The target is the YlxR domain-containing protein from [Eubacterium] infirmum.

Target sequence: MSKEKPMRRCIACMESKAQDELFRLVDEGETISFDFTRRKAGRGAYVCKCKDCFDRACNKRAFERVFKRKISQANIEMLRGEFDAKIQV

Starting binder: SVFKEFNEAMKEIRKLAKILNKKGYATKKQLKRLRALRKLALELIKKMPEEDARIFANYLIRVFKDELPDYAEEEGKDVEKEVKKLFQ

The two are predicted to dock like this:
Amino acid sequence: MSKEKPMRRCIACMESKAQDELFRLVDEGETISFDFTRRKAGRGAYVCKCKDCFDRACNKRAFERVFKRKISQANIEMLRGEFDAKIQV
Amino acid sequence: SVFKEFNEAMKEIRKLAKILNKKGYATKKQLKRLRALRKLALELIKKMPEEDARIFANYLIRVFKDELPDYAEEEGKDVEKEVKKLFQ
Repeated sequence: MSKEKPMRRCIACMESKAQDELFRLVDEGETISFDFTRRKAGRGAYVCKCKDCFDRACNKRAFERVFKRKISQANIEMLRGEFDAKIQV
Repeated sequence: SVFKEFNEAMKEIRKLAKILNKKGYATKKQLKRLRALRKLALELIKKMPEEDARIFANYLIRVFKDELPDYAEEEGKDVEKEVKKLFQ
């Protein structure tokens, strides 16, 4: 309870940030999905809670680099929809 | 693109879902709008290649199941039925 969570690096801007400044993504096998509640098992990737970083991750294929596989455009567009909806809150 | 149109429809569905959860009831107009958005989302899925359609269909089901209030549960059951028809 007293331990701070370690900082994580945004896959887009490569800056280290506190985990509450980042969205976590996990590879669920068929798709990459956001893990908004931090309850999904597995190794995560992280992106800043800002549109610029998310768009750069998509444009530079950062998800494919981090998860080491092709990520379909449909999966990317699903993530974009989720990101846009979550940011509006 | 079909993905962009789907995401716009989903954005409206999720906005409506937040309203319905806050109010605790749905007006006739809100239910009609929800059903229209669901129909649009399903039609867009039909335009997708099968692999893409599976991703977006599962996404649609998840939103209807997890984000709608209990009193709108039948709308989620209907979407699951329609999706199953698409992949048989």

All structures and outcomes here were computed, so the comparisons reflect predicted interfaces rather than measured affinities.

The first design made the change R14Y in the binder's first helix, and it ranked far better than the start. Arg14 had only grazed the target's Gly81, Glu82 and Ala85, whereas Tyr14 rested against Ala85. Elsewhere, binder Tyr59 gained a hydrogen bond to the backbone of target Glu82, and binder Glu67 formed a salt bridge with target Lys86. A flat ring probably covered the small alanine better than a flexible, charged chain did. This design became the reference, the basis for further changes.

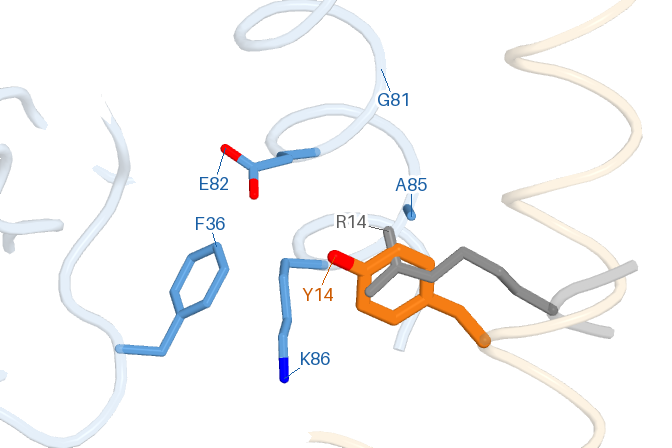
R14Y near target Phe36, Gly81, Glu82, Ala85 and Lys86, with the old side chain gray, the new one orange and target residues blue. Dashes in these pictures mark polar contacts in a single prediction; the description keeps to bonds found in a majority of the models.

F3N/R62Q came out behind in the prediction. In helix 1, Phe3 had lain against target Ala74 and Glu77, while Asn3 offered only a hydrogen bond to Glu77. In helix 3, Gln62 avoided the like charge of target Lys40 but gave up Arg62's salt bridge to Glu82. Either loss could have been responsible.

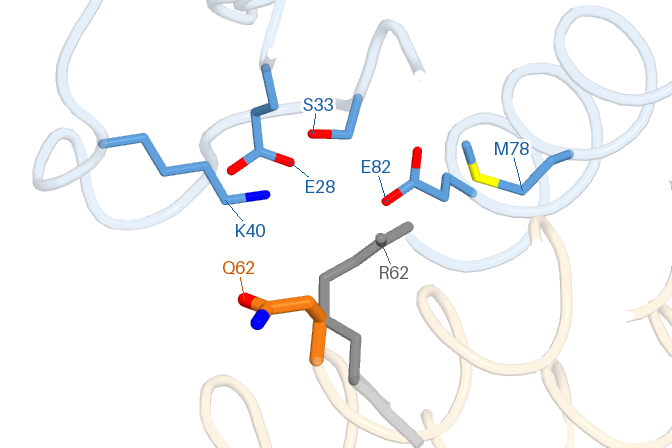
R62Q with target Glu28, Ser33, Lys40, Met78 and Glu82.

With N7L alone, predicted binding was greatly reduced. Asn7, in helix 1, had hydrogen-bonded to the backbone of target Glu77 and sat against Gly81. Leu7 still touched Glu77 but did neither of those things. Glycine leaves the neighboring backbone exposed, which likely suited a compact amide better than a hydrocarbon unable to form hydrogen bonds.

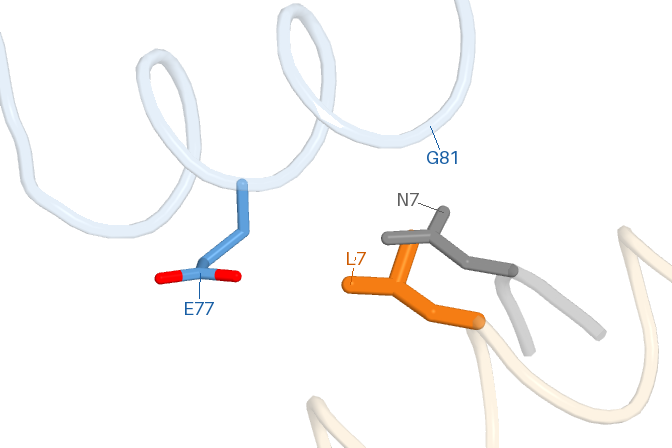
N7L beside target Glu77 and Gly81.

R62Y/E67D was strongly disfavored by the calculation. These helix 3 positions had supplied salt bridges, Arg62 to target Glu82 and Glu67 to target Lys86. Tyrosine lacks the positive charge and aspartate has a shorter reach, so both pairings may have suffered. The binder could not be placed reliably, leaving the new contacts unknown.

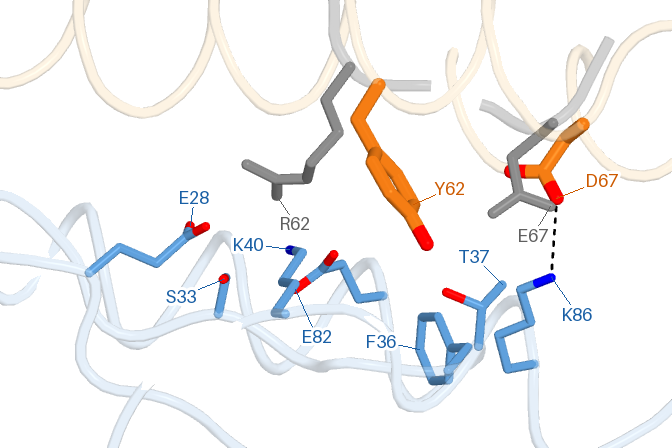
R62Y/E67D among target Glu28, Ser33, Phe36, Thr37, Lys40, Glu82 and Lys86.

The next design, Y14V/K15M/K18R/D52L, ranked far worse. In the reference, Tyr14, Lys15 and Lys18 of helix 1 had met target Ala85, Gln88 and Val89 respectively, and Asp52 of helix 3 had met Ala74. Losing the ring at 14 was a plausible cost, but the modelled complex was too uncertain to separate the changes.

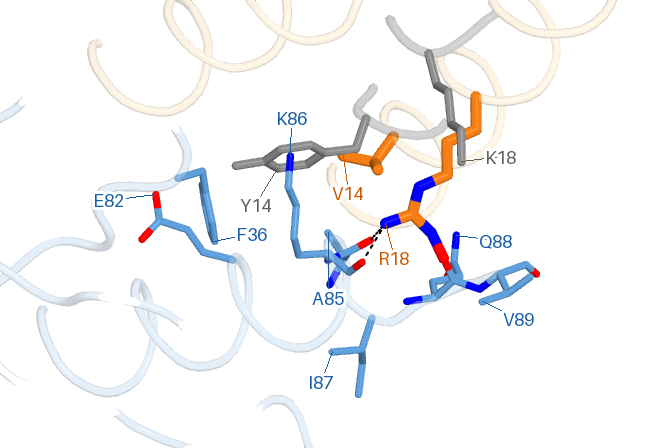
Y14V and K18R with target Phe36, Glu82 and Ala85 through Val89.

K18A/I55Q reduced predicted binding. Ala18 still reached target Val89, as the lysine had. In helix 3, Gln55 kept Ile55's contact with target Thr31 but lost Met78, and binder Phe56 drew away from Glu77. I would suspect the polar amide, a poorer partner for methionine than isoleucine, though it was not tested alone.

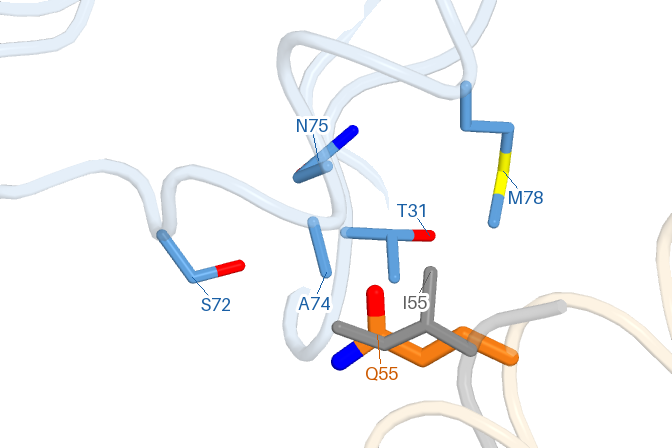
I55Q near target Thr31, Ser72, Ala74, Asn75 and Met78.

For K15H/D52N/F56R/Y59N, the prediction fell far behind the reference. Phe56 and Tyr59 of helix 3 had both covered target Met78, with Phe56 also touching Ala74 and Glu77, and Tyr59 touching Glu82. Replacing both rings with polar groups probably undermined that patch. No dependable arrangement emerged, so the effects at 15 and 52, formerly against target Gln88 and Ala74, stayed unclear.

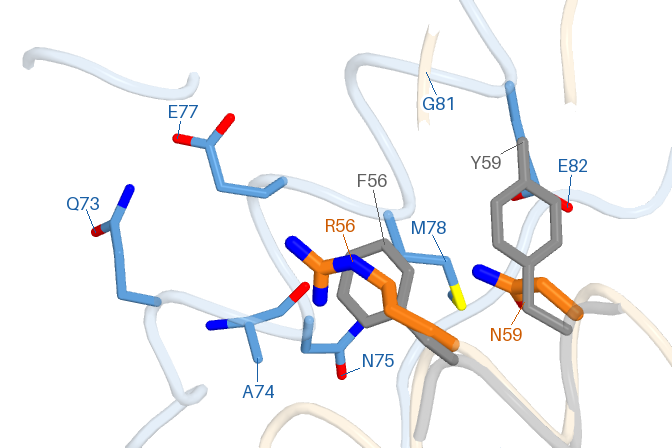
Y59N and F56R, laid onto the earlier design's pose, with target Gln73, Ala74, Asn75, Glu77, Met78, Gly81 and Glu82.

K15Q/A36E/I45L/Y59M came out ahead in the prediction. Met59 gave up the tyrosine's hydrogen bond to the backbone of target Glu82 but fitted against Met78, Gly81 and Glu82, and binder Ile55 gained contact with Asn75. Gln15 left target Gln88 and only brushed Val89, while positions 36 and 45 in helix 2 had no consistent target contact before or after. A flexible methionine may have followed the helical surface more closely, but the gain belonged to the set, which was carried forward whole as the new reference.

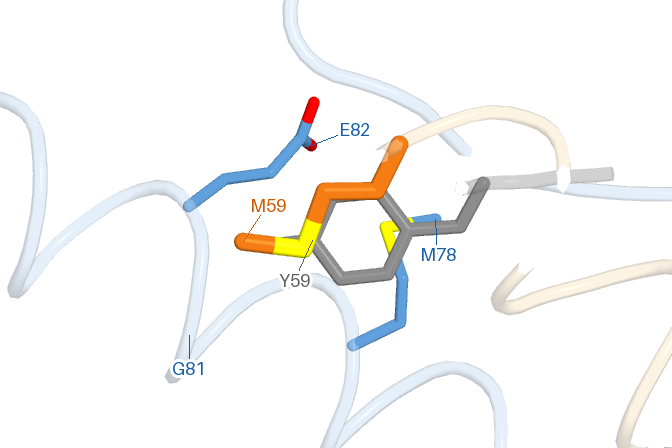
Y59M against target Met78, Gly81 and Glu82.

K11R/D52I/I55V/F56Y ranked far worse, and its binding geometry was unresolved. Lys11 in helix 1 had been only lightly engaged with target Ala85 and Gln88. Asp52, Ile55 and Phe56, however, had all touched target Ala74, and the latter two also Met78. Reshaping that cluster all at once may have spoiled the fit, without implicating any single change.

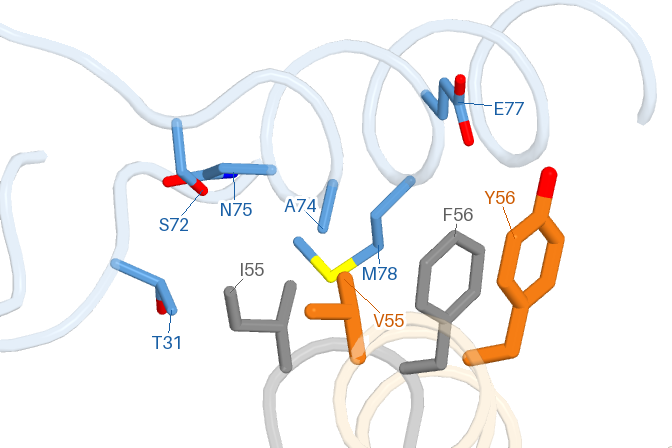
I55V and F56Y near target Thr31, Ser72, Ala74, Asn75, Glu77 and Met78.

On its own, Y14I was disfavored by the calculation. Tyr14 by now spanned target Ala85 and Lys86, while Ile14 reached only Ala85. Hydrophobic character was apparently not enough, and the ring's length and breadth seemed to matter.

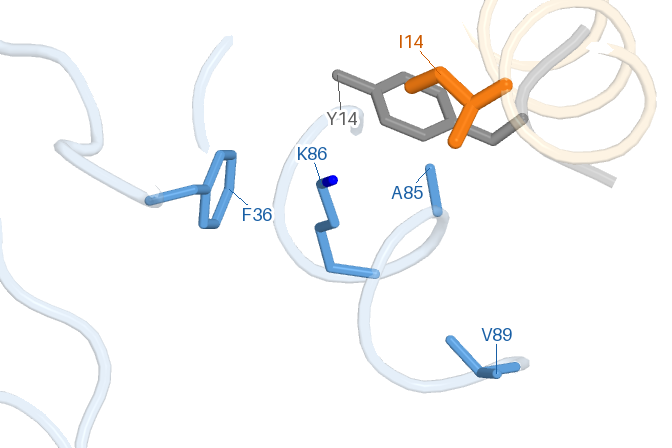
Y14I with target Phe36, Ala85, Lys86 and Val89.

M59Y/R62V sharply reduced predicted binding. Tyr59 recovered its hydrogen bond to the backbone of target Glu82 but lost Gly81. Val62 made no lasting contact, so Arg62's salt bridge to Glu82 disappeared. Since both positions changed, this was not a clean comparison of methionine with tyrosine.

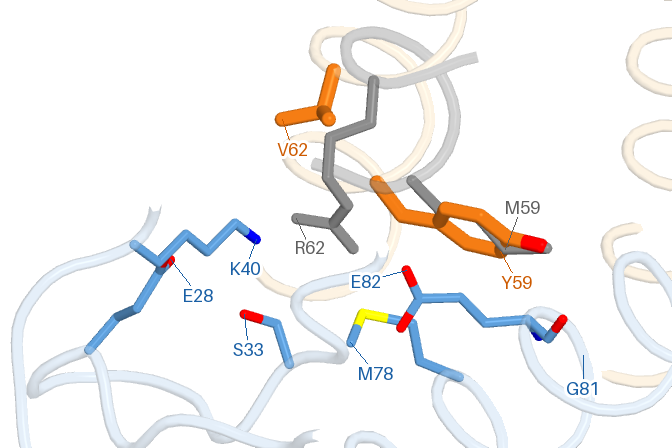
M59Y/R62V with target Glu28, Ser33, Lys40, Met78, Gly81 and Glu82.

Q15Y/R62L ranked worse. Tyr15 merely skimmed target Gln88 and Val89, and Leu62 traded the Glu82 salt bridge for nonpolar contact with target Phe36. Binder Lys11 and Lys18 gained hydrogen bonds to Gln88, but Lys18 lost its packing with Val89 and binder Ile55 parted from Thr31. The new contacts, and relief from the nearby charge of target Lys40, apparently did not repay the losses.

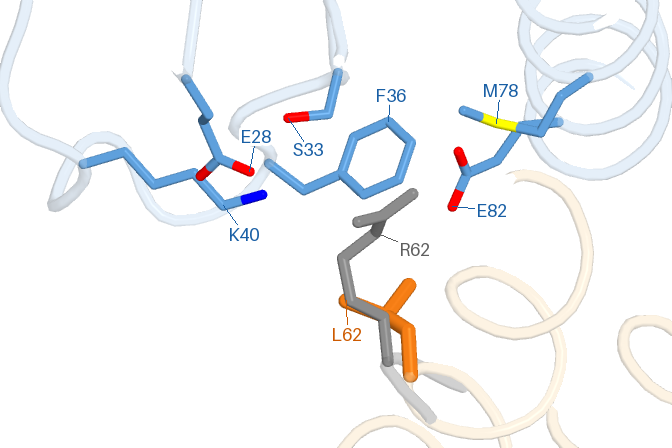
R62L among target Glu28, Ser33, Phe36, Lys40, Met78 and Glu82.

K11I/K18R left predicted binding essentially unchanged. Ile11 settled against target Asp84 and Ala85, where the lysine had made little contact. Arg18 hydrogen-bonded to the backbone of Ala85, replacing Lys18's hydrogen bond and packing with Val89. These helix 1 positions may have been tolerant, or the effects may have cancelled, and the reference stayed as it was.

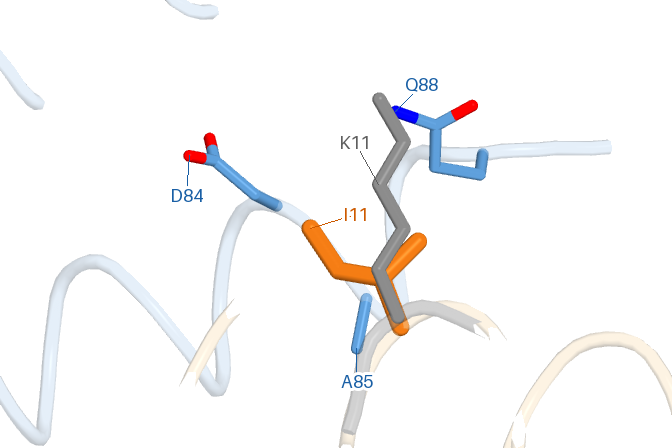
K11I beside target Asp84, Ala85 and Gln88.

I55L/E67D came out far behind in the prediction. Leu55 retained target Thr31, Ala74 and Asn75 but missed Met78, and Asp67 no longer formed the salt bridge with target Lys86. Binder Lys11 did gain a backbone hydrogen bond to Gln88. Both changes looked conservative, yet a shifted branch and a shorter acid each coincided with a lost contact.

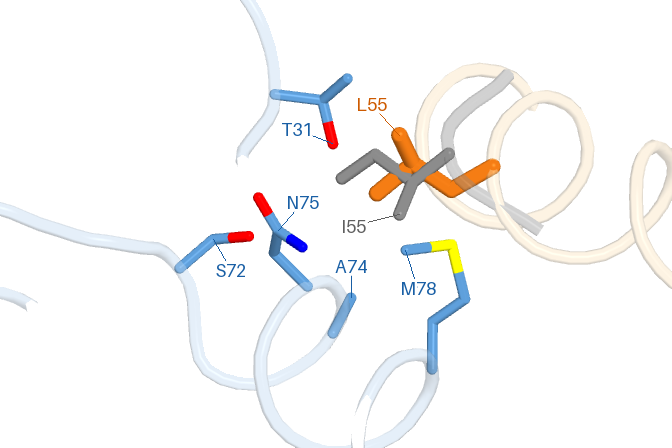
I55L with target Thr31, Ser72, Ala74, Asn75 and Met78.

With I55V/N58R, predicted binding was improved. Val55, branched close to the backbone like isoleucine, kept target Thr31, Ala74, Asn75 and Met78. Further along helix 3, Asn58 had scarcely reached Thr31, whereas Arg58 lay against both Glu30 and Thr31. Its length and a charge complementary to that target loop may have helped, although no salt bridge appeared there and its effect was not isolated. The pair went into the new reference.

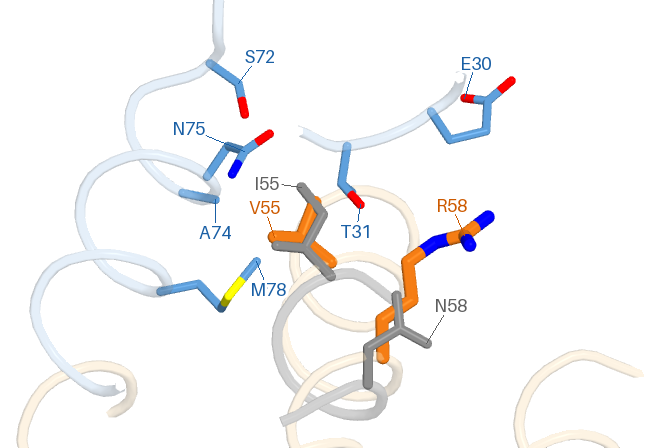
I55V/N58R near target Glu30, Thr31, Ser72, Ala74, Asn75 and Met78.

N7L/Y71A was heavily disfavored by the calculation. Leu7 again lost the hydrogen bond to the backbone of target Glu77 and the contact with Gly81. Binder Phe3 also slipped from Glu77, and Tyr14 from Lys86. Position 71, in a binder loop, had no regular target contact with either residue, and the earlier result for N7L alone made that change the likelier cause.

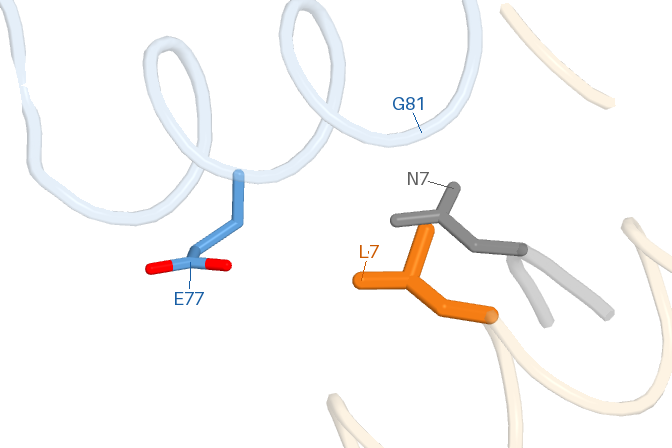
N7L next to target Glu77 and Gly81.

N7Y/Y14I/R62K/E67D ranked far worse, with no trustworthy placement of the binder. It altered Asn7's hydrogen-bonding site at target Glu77, Tyr14's cover over Ala85 and Lys86, and the salt bridges from Arg62 (now to both Glu28 and Glu82) and Glu67 (to Lys86). The charges were preserved, but bulk, reach and geometry all changed, and the blame could not be divided.

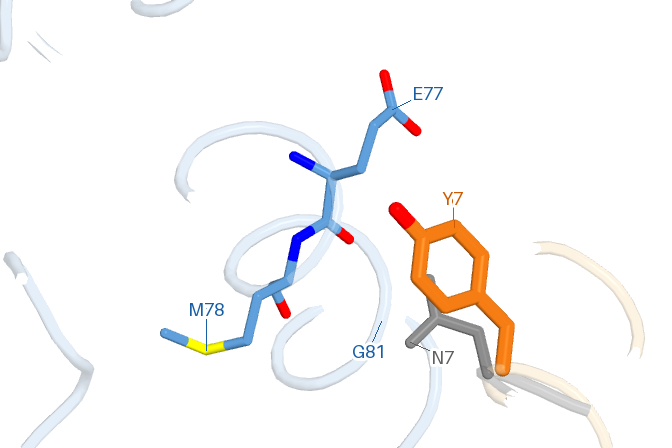
N7Y, laid onto the earlier design's pose, with target Glu77, Met78 and Gly81.

The best design overall carried R14Y/K15Q/A36E/I45L/I55V/N58R/Y59M. It ranked far better than the start, and its interface was predicted with confidence.

Final binder: SVFKEFNEAMKEIYQLAKILNKKGYATKKQLKRLRELRKLALELLKKMPEEDARVFARMLIRVFKDELPDYAEEEGKDVEKEVKKLFQ

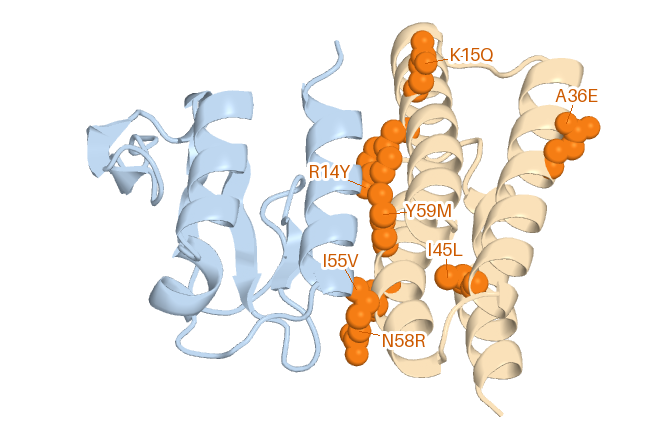
The whole final complex, with the target pale blue, the binder pale orange and side chains that differ from the start as orange spheres.

The predictions favored a binder whose first and third helices covered the target's helical surface from Ala74 to Lys86. The clearest preferences, from single changes, were a small hydrogen-bonding amide at binder position 7, facing target Glu77 and Gly81, and a broad aromatic ring at 14, over Ala85 and Lys86.

The remaining preferences came from combined changes and were less certain. Around target Ala74 and Met78, the favored binder residues were Phe3, Phe56, valine or isoleucine at 55 and methionine at 59, with Asp52 at the edge. Around that patch, the calculation favored long charged side chains: Arg58 by target Glu30 and Thr31, Arg62 pairing with Glu28 and Glu82 despite nearby Lys40, and Glu67 reaching Lys86.

On these predictions, the things to avoid were leucine at 7, a smaller aliphatic residue at 14, polar replacements in the patch around target Met78, replacing Arg62, and shortening Glu67 to aspartate.